The target is a bacterial glyoxalase/fosfomycin resistance/dioxygenase domain-containing protein.

Target sequence: MTQPLDNIHHLALQVDDIEQSLSWYTSKFSCEIVYQDESWVLLKFSNISLALVLPNQHPSHFAVISENLEIYGLPKRHRDGTSSVYIKDPSGNNVEMLKLSELS

Starting minibinder sequence: NEEFTEEEERRIRRQHRIFVRPQNEARRRIRAMGLSEEQREEAGRRIFRIFQRVMREFEANLRRQRENGEEEDIDWEGIFEDELNQ

Folding the sequences together gives this model.
Amino acid sequence: MTQPLDNIHHLALQVDDIEQSLSWYTSKFSCEIVYQDESWVLLKFSNISLALVLPNQHPSHFAVISENLEIYGLPKRHRDGTSSVYIKDPSGNNVEMLKLSELS
Amino acid sequence: NEEFTEEEERRIRRQHRIFVRPQNEARRRIRAMGLSEEQREEAGRRIFRIFQRVMREFEANLRRQRENGEEEDIDWEGIFEDELNQ
Repeated sequence: MTQPLDNIHHLALQVDDIEQSLSWYTSKFSCEIVYQDESWVLLKFSNISLALVLPNQHPSHFAVISENLEIYGLPKRHRDGTSSVYIKDPSGNNVEMLKLSELS
Repeated sequence: NEEFTEEEERRIRRQHRIFVRPQNEARRRIRAMGLSEEQREEAGRRIFRIFQRVMREFEANLRRQRENGEEEDIDWEGIFEDELNQ
């Protein structure tokens, strides 16, 4: 049995202003908010999600869903109940290994 | 004093989640209107500012409940929806 392909959960773009960017994206694209606060937003598209983040919060990155973060490093728990570990590819691009919330 | 406890932070996150539905409904209505892109963007910014203000009121209420020990049964989603429909 071959291992199933991994799932990209989201891309994260650094934006200058959450309010302005959220309004721009939702006016141009048919997408839905999954999570929003004053410092970041997660938008759901049909296949993956797009995170809008402030530069002082997170680098640009994409996230891959993983059930076991410990093989990548020491997990950091987020306010939404998810956990993650950031790794870098050989070119220095950021990849977030993301564990989704368990039932809470 | 201004920091929230873990329980208060969970309640804040839950409230953010509750506000997702009315925000999405409001933004879908704007998208369906015959507005210019500039008008849609401005309407979207108004939605965000209402969200910010109502969340600040929610957070202030949490601090008041902590200080007084009283819990009010406030319909925050209804308040948010009412403002969005103005």

Every structure here is a computed model, and every binding outcome is predicted from such models rather than measured.

Q: In the binder's first helix, R27 rests against target L22 and T26, while R28 forms a salt bridge with target E32. What does R27P+R28D do?

A: Computed binding falls sharply, and the model finds no reliable placement for the binder. Proline probably disrupts the helix, and aspartate would face a like charge in E32, though the two effects cannot be separated. The starting design remains the parent, the best design so far, on which the next round builds.

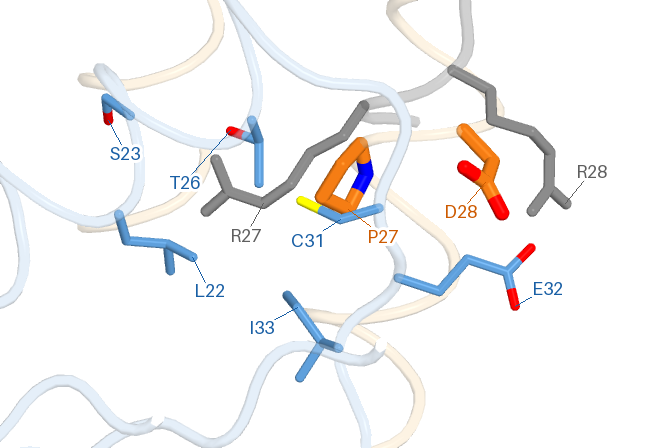
R27P+R28D is overlaid on the parent's pose near target L22, T26 and E32, with old side chains gray, new ones orange and target residues blue. Here and below, any dashes link polar atoms that lie close in one sampled model; the text counts only contacts that most of the models share.

Q: Binder N24, in the same helix, lies against E32 and I33 on a target strand and hydrogen-bonds to the I33 backbone. How does N24H fare?

A: It is predicted to bind far more weakly and is dropped. No dependable complex emerges. A small amide is well suited to pairing with a strand's backbone, and the bulkier ring may be unable to copy that geometry.

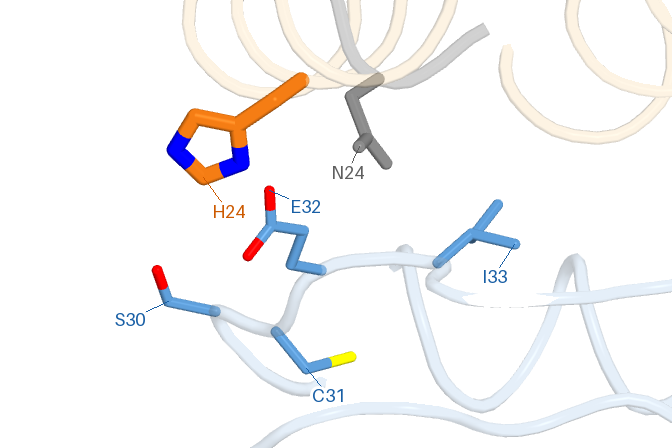
N24H is shown beside target E32 and I33.

Q: Earlier in the first helix, binder H16 contacts target Y35 and D37. What follows from H16N?

A: The variant comes out ahead in the prediction and becomes the parent. N16 only grazes target Y35 and Q36. Elsewhere, binder R27 picks up target I33, and binder F51 loses target D37. The smaller residue may let the helix settle differently, but these contacts offer no clear explanation.

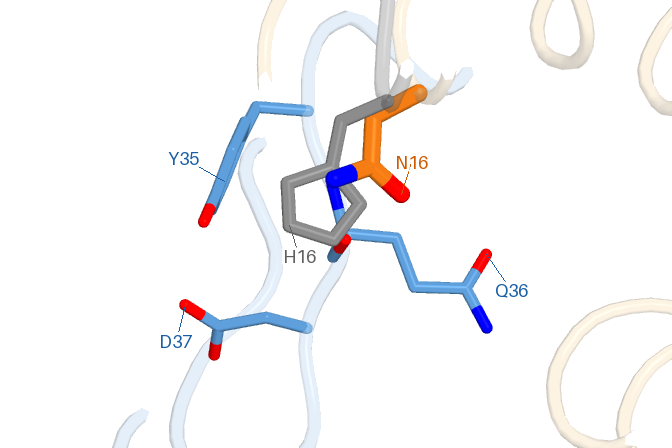
H16N appears with target Y35, Q36 and D37.

Q: Binder N24 still touches target E32 and I33 and bonds to the I33 backbone. What happens with N24Y?

A: Predicted binding drops steeply, so the parent stays. The binder cannot be placed with confidence, just as with histidine. Both results suggest that this site has room for a compact hydrogen-bonding group and little room for a ring.

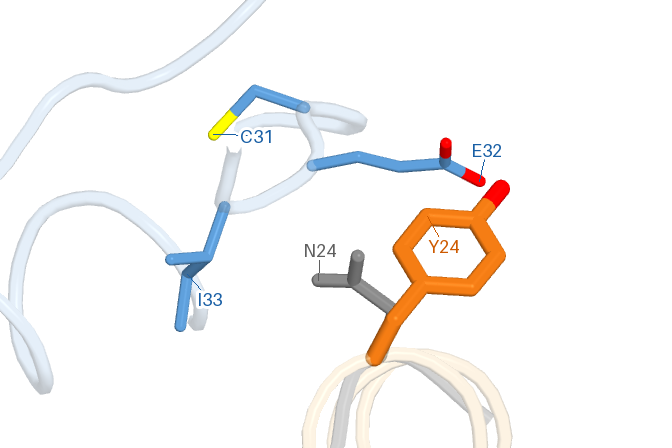
N24Y is superimposed on the parent's pose beside target C31, E32 and I33.

Q: In the binder's second helix, F51 leans on target Q36. What is the effect of F51V?

A: The mutation is predicted to diminish binding and is set aside. V51 makes no lasting contact, binder R27 loses its hydrogen bond to target T26 and its contact with I33, and binder R31 loses its bond to the T26 backbone. The large ring may help seat both helices.

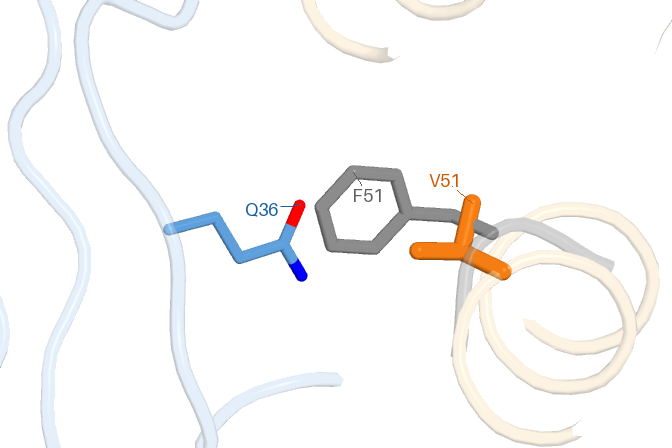
F51V is drawn with target Q36.

Q: Binder R13, in the first helix, lies against R79 in a target loop, bringing two positive charges together. How does R13M compare?

A: Computed binding goes up, and R13M is carried forward. Methionine nestles against target Y35, R79 and D80, while binder N16 settles onto Y35 and bonds to the target Q36 backbone. Removing repulsion while keeping a long, flexible side chain probably outweighs the polar links that binder R31, E37 and R40 lose to target T26, K28 and S27, respectively.

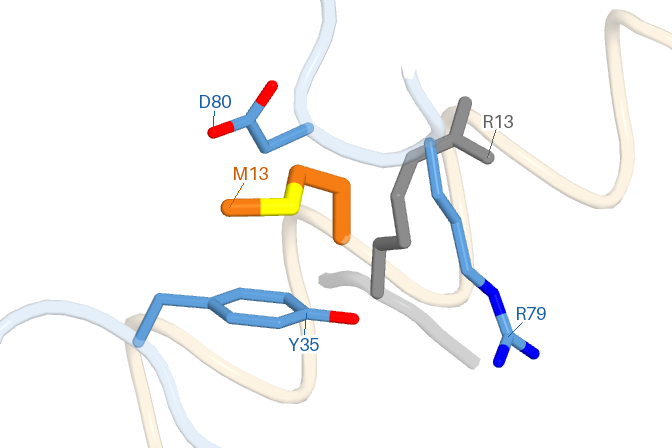
R13M is shown among target Y35, R79 and D80.

Q: On the second helix, binder R45 touches target E19, and binder F48 sits among target I18, E19, L22 and Q36. What comes of R45L+F48W?

A: The pair ranks far lower in the prediction and is discarded. L45 still touches E19, but W48 now meets target E19, Q36, D37 and E38, leaving I18 and L22. Trading hydrophobic partners for acidic ones is a plausible cost, as is removing a positive charge beside E19. Neither mutation is tested alone.

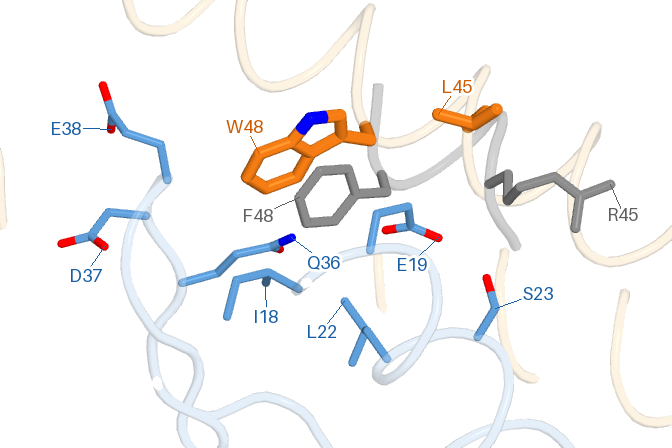
R45L+F48W appears with target I18, E19, L22, Q36, D37 and E38.

Q: Near the start of the first helix, binder E7 has no stable target contact, while binder E9 forms a salt bridge with target R79. What does E7A+E9D do?

A: This variant is predicted to bind more tightly and takes over as parent. D9 keeps the bridge and A7 has no steady partner, so the contacts do not explain the gain. Alanine might favor the helix, or the shorter acid might suit R79.

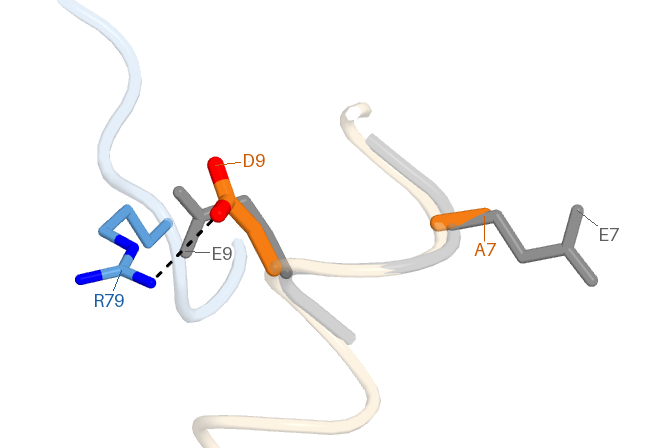
E7A+E9D is pictured with target R79.

Q: Binder N61 belongs to the second helix and makes no regular contact with the target. Where does N61S land?

A: Computed binding is about the same, and the parent is retained. Serine also finds no partner, consistent with a mild polar swap away from the interface.

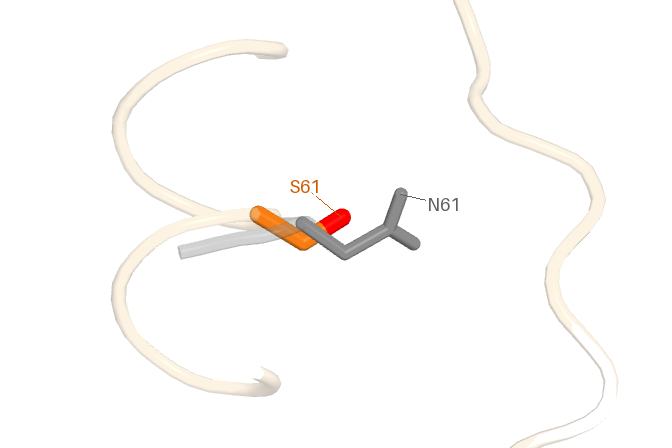
N61S is shown with no target residue near enough to draw.

Q: Binder E83, in the third helix, also lacks a steady target partner. What about E83Q?

A: It comes out behind in the prediction and is not kept. Q83 stays off the target, yet binder D9 loses its packing against target R79, and binder R31 its bond to the target S27 backbone. An indirect effect of charge on the binder's shape is possible, but the cause is unclear.

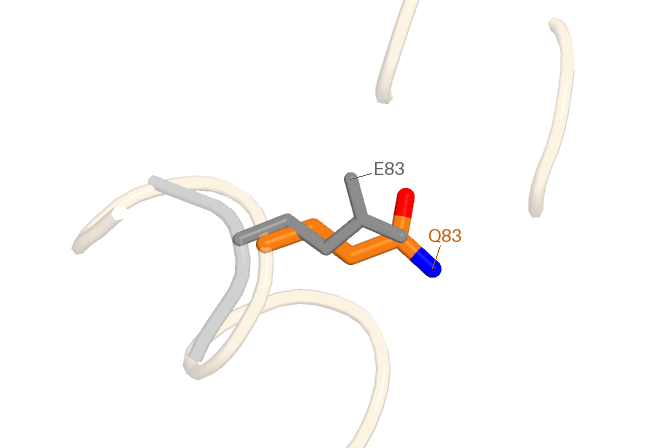
E83Q is drawn without target residues, as none lies close by.

Q: Back on the second helix, binder E57 has no persistent contact with the target. How does E57Q turn out?

A: Computed binding goes down, leaving the parent in place. Q57 has no target partner either, and binder R31 actually gains packing and a backbone hydrogen bond with target F29. The contacts do not account for the decline.

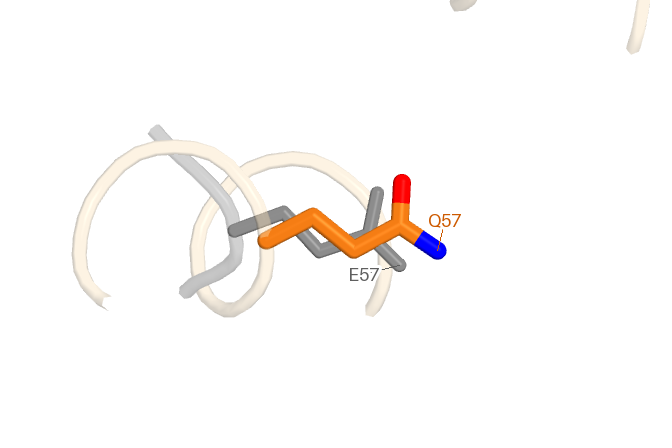
E57Q appears with no target residue in drawing range.

Q: In the first helix, binder Q23 touches target I33 and hydrogen-bonds to Q36, while binder I30 has no steady contact. In the second, binder Q52 lies against target D37 and E38 and bonds to the D37 backbone. What does Q23S+I30V+Q52M bring?

A: Together they are predicted to boost binding, and all three enter the parent. S23 only brushes Q36, V30 stays off the target, and M52 covers D37 and E38 without the hydrogen bond. Binder R27 regains target I33 and binder R31 bonds to the target T26 and F29 backbones, although binder D9 loses packing on target R79. The first helix may sit more snugly, but no single mutation can be credited.

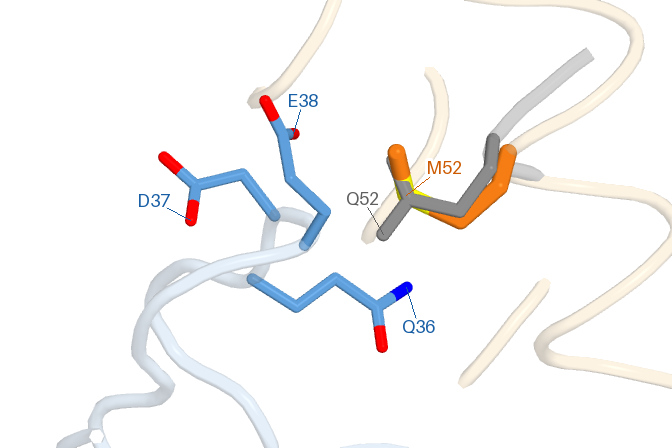
Q52M is shown beside target Q36, D37 and E38.

Q: Binder E41, in the second helix, rests on W24 of a target helix. What happens when E41K reverses its charge?

A: The variant ranks much lower in the prediction, so E41 stays. K41 still touches W24 and adds a backbone hydrogen bond with target S23; binder S23 and F51 gain contacts with target Q36 and D37, respectively. However, binder M13 leaves target Y35 and D80, and binder N16 loses its bond to Q36. The reversed charge may shift the binder at the expense of that distant patch.

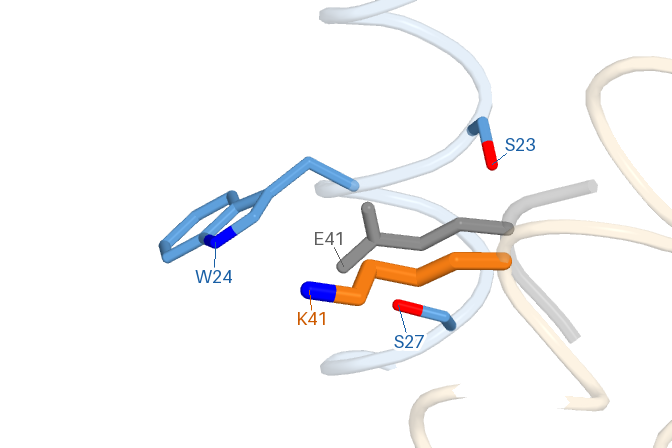
E41K is pictured with target S23, W24 and S27.

Q: Binder N16 now lies on target Y35 and bonds to the Q36 backbone. What does N16H, restoring the original residue, do?

A: Predicted binding hardly moves, and the parent keeps N16. Histidine makes the same contacts. Binder R56 gains a salt bridge to target E38, while binder V20 loses target V34 and binder R31 its bond to the target T26 backbone. Asparagine's earlier advantage apparently depended on surroundings that have since changed.

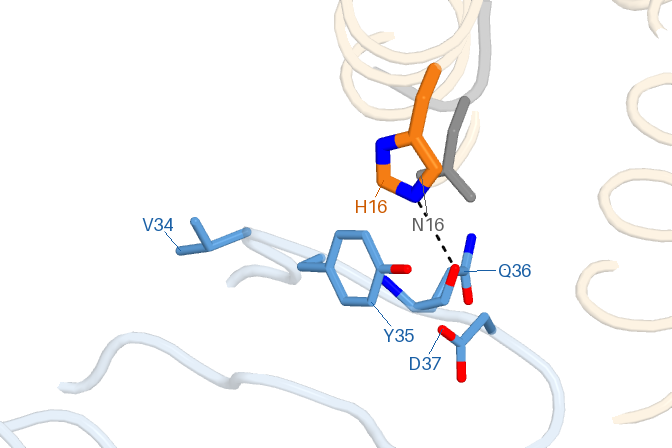
N16H appears alongside target V34, Y35, Q36 and D37.

Q: Binder I12, in the first helix, only skims target R79. How does I12Y fare?

A: It ranks about level with the parent and is not adopted. Tyrosine lies against R79, binder D9 packs there again, and binder R56 bridges to target E38. These added contacts may be too exposed to solvent to contribute much.

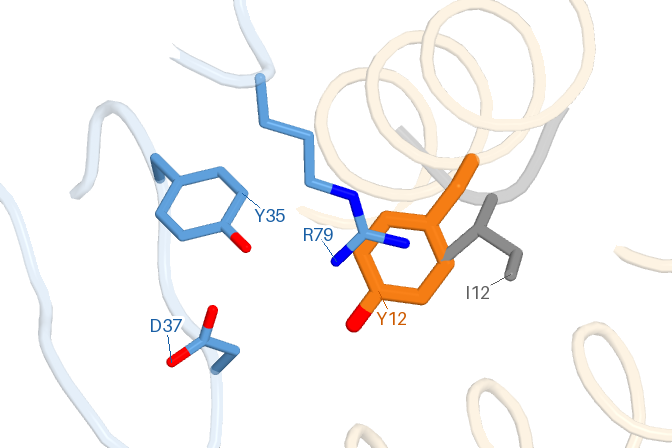
I12Y is drawn with target Y35, D37 and R79.

Q: From the second helix, binder R40 hydrogen-bonds to the backbone of target S27. What is the result of R40A?

A: Computed binding plunges, and the parent is unchanged. The model yields no trustworthy arrangement of the two proteins. Alanine's side chain cannot make the bond, but the R13M round lost that bond and still improved, so arginine probably also matters through its charge or its effect on the binder's shape.

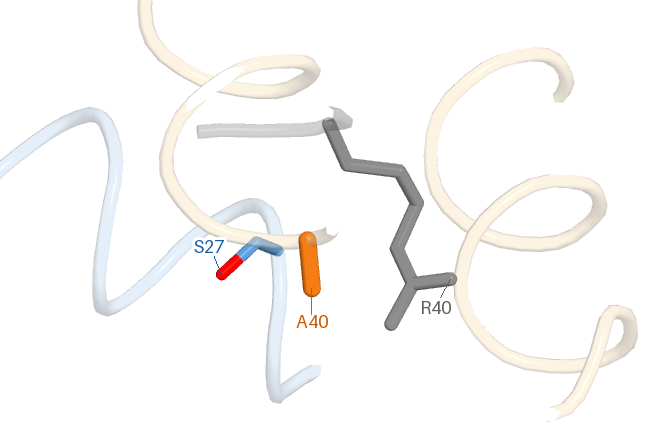
R40A is shown near target S27.

Q: Binder N24 bonds to the target I33 backbone, binder R31 bonds to the target T26, S27 and F29 backbones and touches S30, and binder F48 contacts target I18, E19, L22 and Q36. What does N24H+R31N+F48L do?

A: It falls far behind in the prediction and is rejected, with no convincing bound position. N24H was very costly alone in an earlier parent and could suffice here. The shorter N31 and smaller L48 may also lose reach, but their separate effects are unknown.

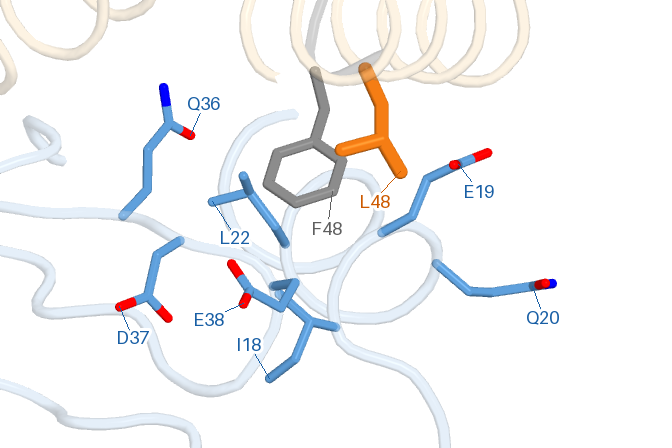
F48L is overlaid on the parent's pose among target I18, E19, L22 and Q36.

Q: Binder R40 retains its bond to the target S27 backbone. How does R40I, with a branched hydrophobic side chain, compare?

A: It is predicted to bind far more weakly and is not carried forward. The binder's placement is again uncertain. Isoleucine's extra bulk does not rescue what alanine lost, suggesting a need for arginine's length, charge or polar tip.

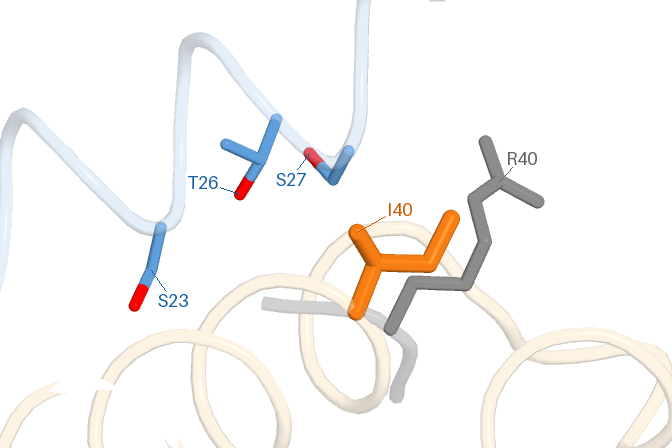
R40I is superimposed on the parent's pose near target S23, T26 and S27.

The best design overall carries E7A+E9D+R13M+H16N+Q23S+I30V+Q52M. It ranks far higher than the start in predicted binding, and its interface is modeled with confidence.

Final sequence: NEEFTEAEDRRIMRQNRIFVRPSNEARRRVRAMGLSEEQREEAGRRIFRIFMRVMREFEANLRRQRENGEEEDIDWEGIFEDELNQ

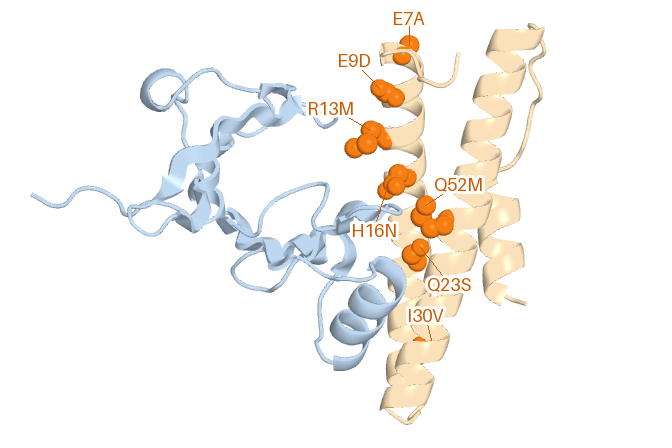
The whole final complex shows the target in pale blue and the binder in pale orange, with side chains that differ from the start as orange spheres.

What, then, does this target want from a binder? The predictions favor two helices whose polar side chains reach the target's backbone. Along the target strand, that means a compact asparagine at binder position 24 for I33, and asparagine or histidine at 16 for Q36. Where the target helix ends, around T26 to F29, it means long arginines at binder positions 31 and 40, with the more direct evidence for 40.

For packing, the favored design places binder F48 against target I18 and L22, a large ring at binder 51 against target Q36, and an uncharged, flexible methionine at binder 13 among target Y35, R79 and D80. Binder V20, R27 and M52 extend that surface. Around it, binder D9, R28, E37 and R49 pair with the opposite charges of target R79, E32, K28 and E19, respectively, though none of these bridges is tested in isolation.

In the binder, the predictions argue against rings at 24, alanine or isoleucine at 40, lysine at 41, valine at 51 and a positive charge at 13, as well as the combinations R27P+R28D and R45L+F48W. They also favor keeping binder E57 and E83, although neither has a steady contact with the target.